The target is a metallophosphoesterase from Alphaproteobacteria: MTVFFTGDTHFGDHRTINIQKRPFASVAEMDTVLIERWNATVAPEDVVWHLGDVARRAADVPALLARLHGIKHLLRGNNDPDETAAATGWASVVDYAEIEVDGRRLVLCHYPFRSWNGQHKGALNLHGHSHGRLKPMPRQFDVGVDARDFAPVRLQQLLPPA

Starting nanobody, numbered sequentially along its chain: QLQLVESGGGLVQPGGSLRLSCAASGFTIGSYDSAWVRQPHGKGLEYIATIEGDSGDTYYSDSVKGRFTISRDNAKNTLYLQMNSLKPEDTAMYYCARLWIENGILYGYKGQGTQVTVSS

Computed backbone of the complex, before any changes:
Amino acid sequence: MTVFFTGDTHFGDHRTINIQKRPFASVAEMDTVLIERWNATVAPEDVVWHLGDVARRAADVPALLARLHGIKHLLRGNNDPDETAAATGWASVVDYAEIEVDGRRLVLCHYPFRSWNGQHKGALNLHGHSHGRLKPMPRQFDVGVDARDFAPVRLQQLLPPA
Amino acid sequence: QLQLVESGGGLVQPGGSLRLSCAASGFTIGSYDSAWVRQPHGKGLEYIATIEGDSGDTYYSDSVKGRFTISRDNAKNTLYLQMNSLKPEDTAMYYCARLWIENGILYGYKGQGTQVTVSS
């Protein structure tokens, strides 16, 4: 069982292709690549923390979750209405979480923090929302697909090599 | 259905005061740790204050210590933030949050927020 992070998938959202300059010819191509890269990375028993902004249409979310591997937790973003949050297939839906992965405390939220709990003790802030445009800050990581080659990532992929 | 509804925001002059309220429904506010966080427009979130559910112990970020006071009224199921000596840098959307631990994970659920603007 491995823990992965992602965010800002915006499934079905053709506007995101233009706004974020995503390298896809159509929304159908984007969704196909997002699902393929997710399922090539995440095994069915793995855990995925989705840091928000899942899909354009909430009605699509249950079918999307059924196609995607892993046990899925949602940190709600500004584009995740109540219907998305209520969809079958989430293991939890919250606005904030603190977890431990590989001995590291992680502070999870759709939005980046300016400062976060445990920051001075080495805790990491993982977020979405910024679509790869936020100025880098120590121990703070955008895990959204625009920043991470349109695939879920492990904690080791965010950190410098040992 | 769990809800947190923030209110009491508005426009205030530097040096002024505001009291924010957070009405909780669908759960008992005194059974959980509660917090206030804020987000200035176009900026990241900032932790403000926590009150523990069981002990009632309070904690504050350095940016607000001595100026802000978190409290709750269990009979009204409501969380409060008293903000004194307000500064322009306190301008932000303010959210209250319910916190809890389940299986070693700290979770948070927040409301929709109330805007505070500190300007001359």

All structures and binding effects here are computed, and only experiments could confirm them.

Problem: Binder Tyr107 rests against target Trp49 and Val94, while its neighbor Gly108 forms backbone hydrogen bonds with target Asp95 and Tyr96. How does Y107M/G108A compare with the starting template?

Solution: It ranks far lower and has no reliable bound structure. Losing the aromatic ring, crowding the paired backbones with a methyl group, or both could be responsible.

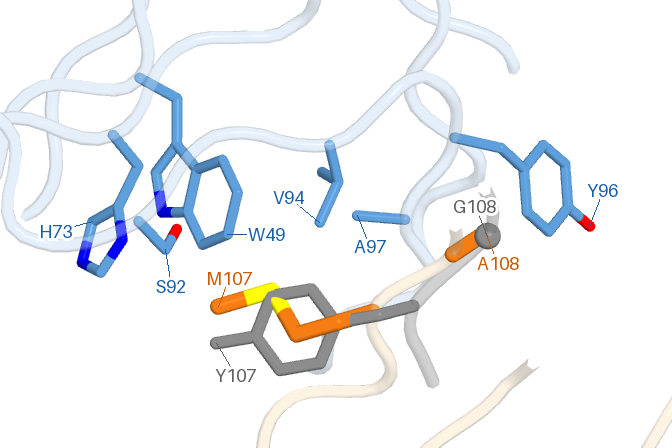
Y107M/G108A near target Trp49, Val94 and Tyr96, with old side chains gray, new ones orange and target residues blue. Each close-up shows one of several predicted models, with close polar atoms joined by dashes; some don't hold up in repeat predictions, and the text doesn't count them.

Problem: Binder Trp100 touches target Val94, and binder Leu106 lies against target Glu98, their backbones hydrogen-bonded. What does W100M/L106N do?

Solution: It is predicted to diminish binding greatly, and the nanobody's placement becomes uncertain. Both changes remove nonpolar surface that may support the interface.

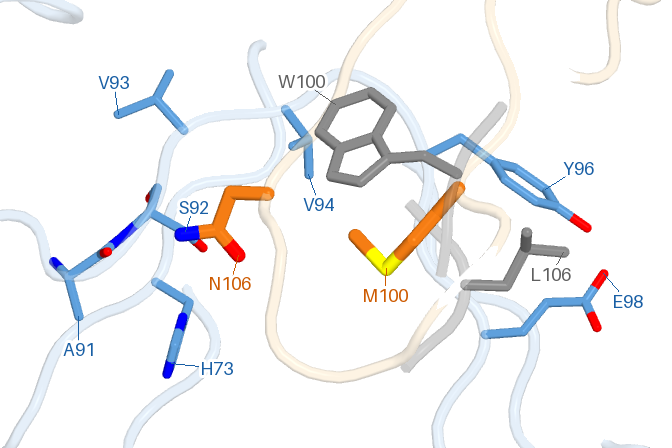
W100M/L106N overlaid on the template's pose, near target Val94 and Glu98.

Problem: Binder Tyr107 contacts target Trp49 and Val94, whereas binder Tyr109 only grazes target Asp95. Where does Y107F/Y109G rank?

Solution: About level with the template, which stays. Phe107 keeps both contacts and adds target Ala97, and Gly109 hardly reaches Asp95. Neither the hydroxyl at 107 nor the ring at 109 appears essential.

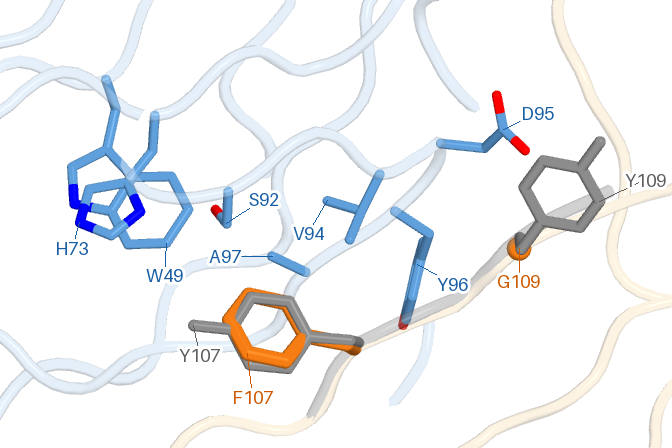
Y107F/Y109G beside target Trp49, Val94, Asp95 and Ala97.

Problem: L106N/Y107K replaces the binder leucine on target Glu98 and the tyrosine on target Trp49 and Val94. How does it fare?

Solution: The variant ranks lower, without a dependable pose. A charged lysine probably suits that nonpolar patch poorly, though asparagine may share the blame.

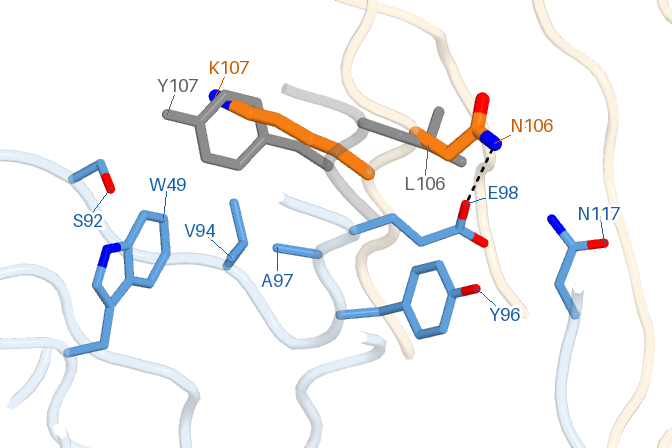
L106N/Y107K with target Trp49, Val94 and Glu98.

Problem: Binder Asp33 makes no consistent target contact, and binder Tyr109 just brushes target Asp95. What follows from D33G/Y109V?

Solution: The pair is predicted to boost binding greatly and becomes the template. Val109 now packs against target Val94, while Gly33 still lacks a steady partner. Valine, branched at its beta carbon, favors extended backbones and may brace this segment against the target strand. An indirect contribution from Gly33 remains possible.

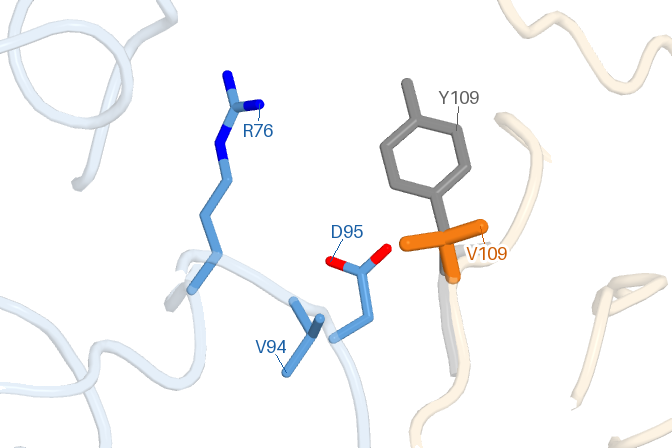
Y109V near target Arg76, Val94 and Asp95.

Problem: Binder Leu99 skims target Tyr96, binder Tyr107 meets target Trp49 and Val94, and binder Gly108 bonds to target Asp95 and Tyr96. What about L99A/Y107I/G108R?

Solution: It ranks far below the new template, and no trustworthy complex emerges. Arginine may obstruct backbone pairing, but its effect cannot be separated from the two losses of bulk.

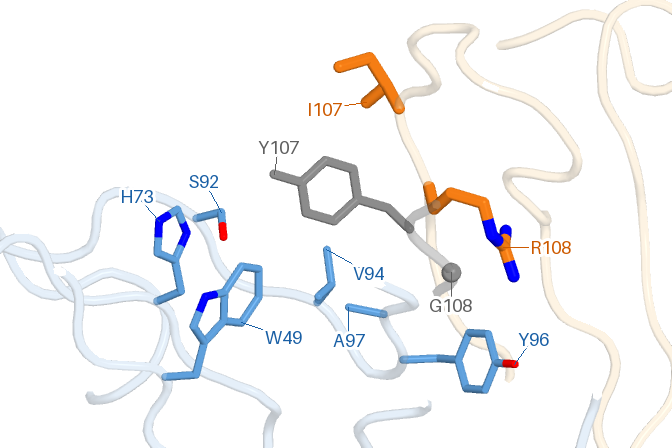
Y107I/G108R superimposed on the template's pose, with target Trp49, Val94 and Tyr96.

Problem: Binder Ile105 touches target Trp49 and Ile99, binder Tyr107 spans Trp49 and Val94, and binder Val109 also meets Val94. How does I105V/Y107L/V109Y compare?

Solution: It ranks lower. Val105 retains only Ile99, Leu107 touches target Val94 and Ala97, and Tyr109 merely grazes target Asp95. Losing Trp49 from two positions, along with the packing at 109, plausibly explains the decline.

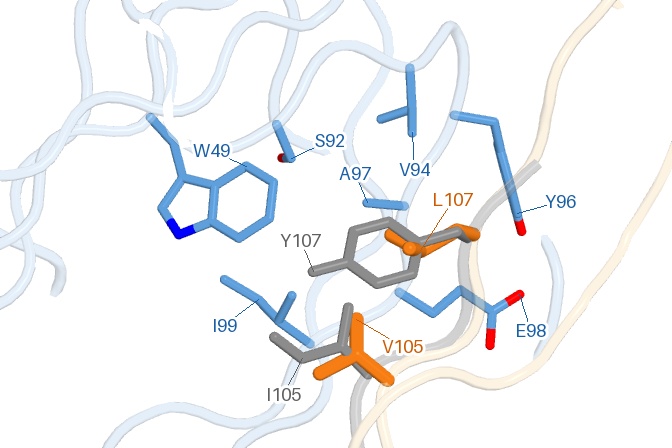
I105V/Y107L among target Trp49, Val94, Ala97 and Ile99.

Problem: Binder Ile105 and Tyr107 share target Trp49 and also reach target Ile99 and Val94, respectively. What is the effect of I105L/Y107T?

Solution: These changes are predicted to diminish binding sharply, leaving the pose unresolved. Leucine preserves size at 105, so the small, polar threonine is the likelier cause, although neither is tested alone.

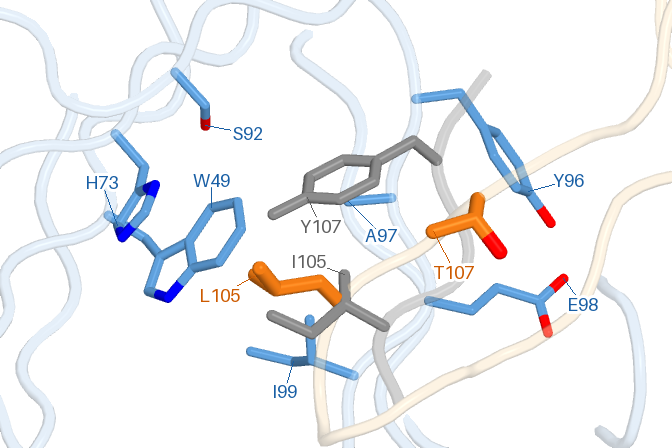
I105L/Y107T next to target Trp49 and Ile99.

Problem: Binder Leu106 pairs with target Glu98, and binder Tyr107 leans on target Trp49 and Val94. What happens when L106Y/Y107L swaps them?

Solution: The swap ranks far lower. Tyr106 preserves the backbone bond and packing with Glu98, while Leu107 keeps Val94 but trades Trp49 for target Ala97. Lost aromatic packing probably matters, yet the contacts do not explain so large a drop.

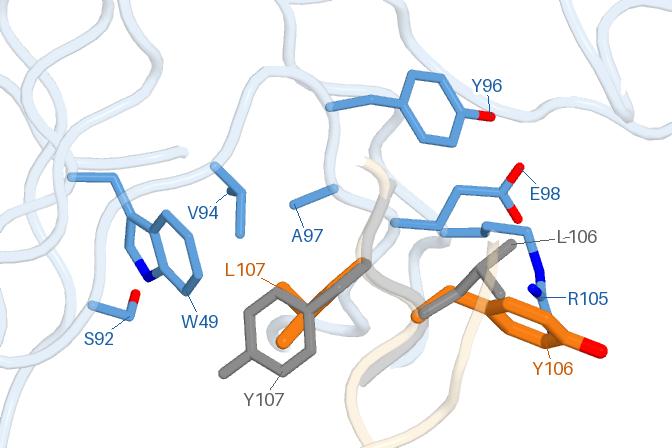
L106Y/Y107L alongside target Trp49, Val94, Ala97 and Glu98.

Problem: Binder Gly104 scarcely meets target Glu98, binder Tyr107 covers target Trp49 and Val94, and binder Gly108 pairs with target Asp95 and Tyr96. Where does G104A/Y107N/G108D land?

Solution: It ranks far lower, with no clear binding arrangement. Asparagine offers little nonpolar surface, and aspartate could both crowd the strand and repel Asp95. The alanine's role is unknown.

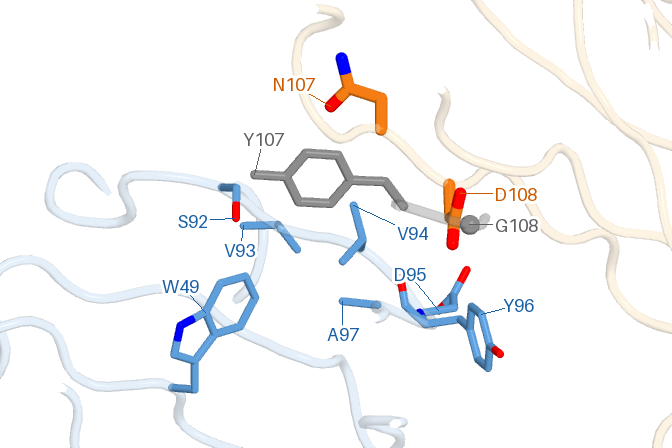
Y107N/G108D placed on the template's pose, near target Trp49, Asp95 and Tyr96.

Problem: Binder Ser31 has no steady target partner, while binder Ile105 contacts target Trp49 and Ile99, and binder Tyr107 contacts Trp49 and Val94. How does S31K/I105M/Y107F perform?

Solution: This variant is predicted to boost binding and takes over as the template. Met105 keeps both partners, Phe107 keeps its own and adds target Ala97, and Lys31 makes no lasting contact. Flexible methionine and a ring without a hydroxyl may fit the nonpolar patch better, but no single change can be credited.

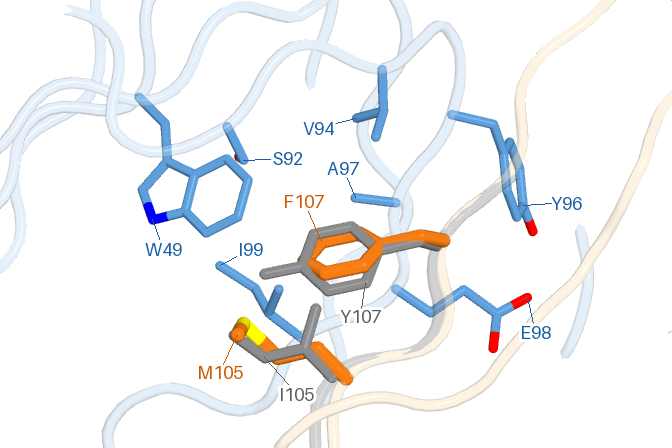
I105M/Y107F with target Trp49, Val94, Ala97 and Ile99.

Problem: Binder Phe107 sits against target Trp49, Val94 and Ala97, with binder Val109 also on Val94. What does F107L/V109Y do?

Solution: It ranks lower than the updated template. Leu107 loses Trp49, and Tyr109 gives up Val94 for glancing contact with target Arg76 and Asp95. Reduced hydrophobic packing at both positions is a likely reason.

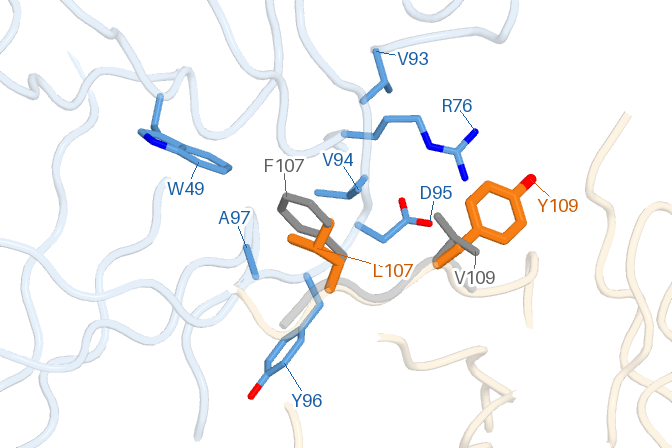
F107L/V109Y beside target Trp49, Arg76, Val94 and Asp95.

Problem: F107L/G108N/V109I alters those same two packing residues, plus the binder glycine bonded to target Asp95 and Tyr96. What is the result?

Solution: The trio is predicted to diminish binding severely, and its contacts cannot be assigned reliably. Isoleucine resembles valine, so suspicion falls mainly on the missing ring and the added side chain at 108.

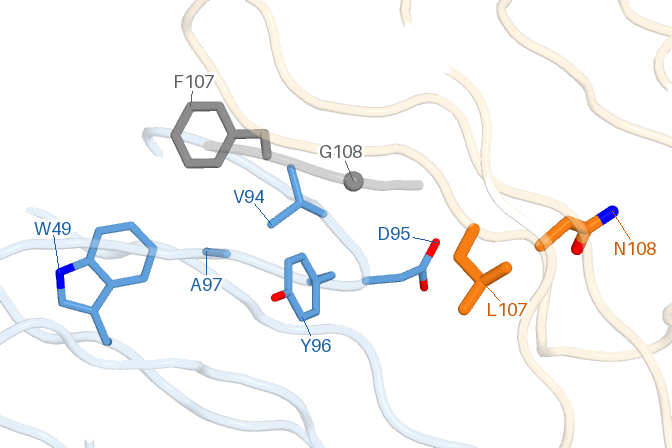
F107L/G108N overlaid on the template's pose, with target Trp49, Asp95 and Tyr96.

Problem: Binder Leu106 hydrogen-bonds to the target backbone at Glu98, as binder Gly108 does at Asp95 and Tyr96. How does L106I/G108S rank?

Solution: Far lower, with no settled pose even though binder Phe107 remains. A small serine may already be too much at 108, or isoleucine's branching may fit poorly at 106.

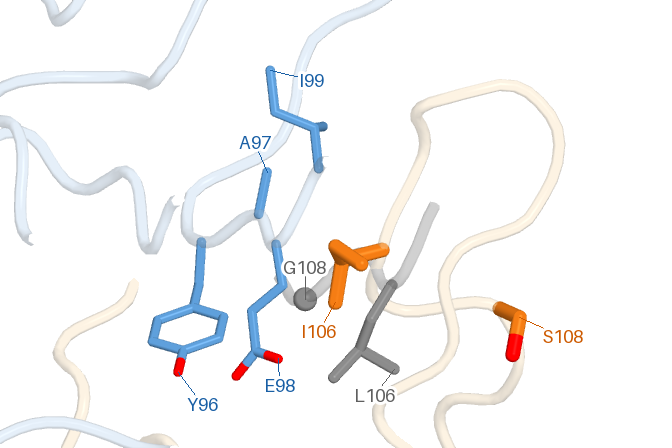
L106I/G108S near target Tyr96, Ala97 and Glu98.

Problem: Binder Met105 nestles against target Trp49 and Ile99, and binder Gly108 lies along target Asp95 and Tyr96. What comes of adding rings with M105F/G108Y?

Solution: The variant ranks far lower and cannot be positioned with confidence. Tyrosine could hold the backbones apart, and rigid phenylalanine may not fit where methionine does.

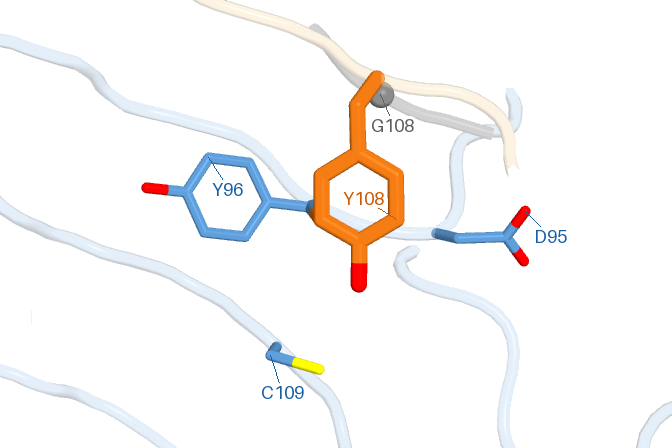
G108Y with target Asp95, Tyr96 and Cys109.

Problem: L106I/G108T puts beta-branched residues at the binder positions paired with target Glu98, Asp95 and Tyr96. How does the prediction respond?

Solution: The changes are predicted to diminish binding greatly, and the bound geometry is uncertain. Such residues usually favor strands, so lack of room, particularly at 108, may outweigh that preference.

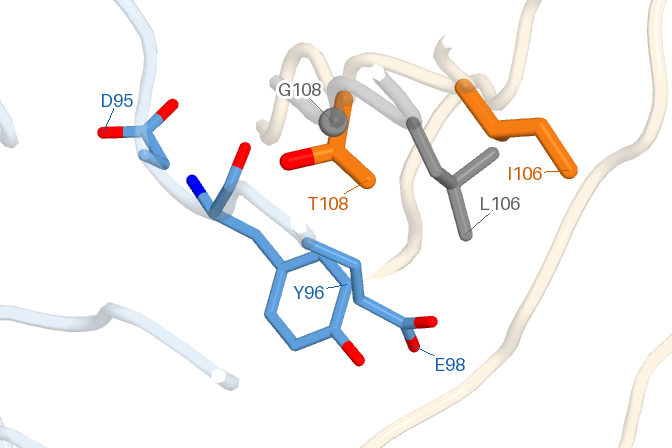
L106I/G108T superimposed on the template's pose, beside target Asp95, Tyr96 and Glu98.

Problem: Binder Leu106, Phe107 and Gly108 together contact the target strand from Val94 to Glu98, with Phe107 also touching target Trp49. Where does L106W/F107I/G108K rank?

Solution: Far lower, without a credible pose. Extra bulk at 106, the lost ring at 107 and a long, charged side chain at 108 could each disturb the pairing.

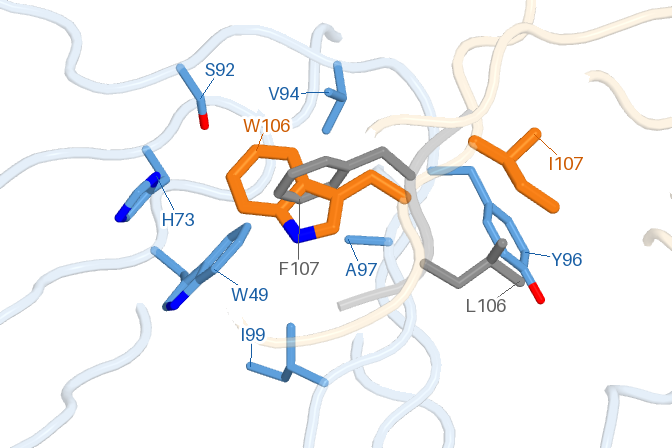
L106W/F107I among target Trp49, Val94, Ala97 and Ile99.

The best design carries S31K/D33G/I105M/Y107F/Y109V and ranks far higher than the start, with an interface predicted at moderate confidence.

Its sequence is: QLQLVESGGGLVQPGGSLRLSCAASGFTIGKYGSAWVRQPHGKGLEYIATIEGDSGDTYYSDSVKGRFTISRDNAKNTLYLQMNSLKPEDTAMYYCARLWIENGMLFGVKGQGTQVTVSS

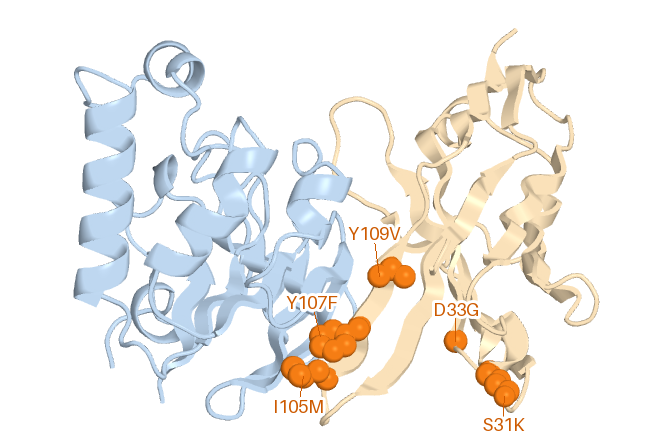
The whole final complex, with the target pale blue, the binder pale orange and side chains that differ from the start as orange spheres.

The predictions favor a binder that pairs its backbone with the target strand and packs nonpolar side chains alongside. Binder Leu106, Gly108 and Lys110 supply hydrogen bonds to target Glu98, Tyr96 and Asp95. Binder Leu45, never varied, packs against target Tyr111 and Phe113 and bonds to the backbone of Pro112 and Arg114.

The preferred binder side chains are methionine or isoleucine at 105 for target Trp49 and Ile99, phenylalanine or tyrosine at 107 for Trp49 and Val94, and valine at 109, which joins binder Trp100 on Val94. The predictions argue against losing the ring at 107 or replacing binder Leu106 or Gly108: every such variant ranks lower, although each carries other changes too.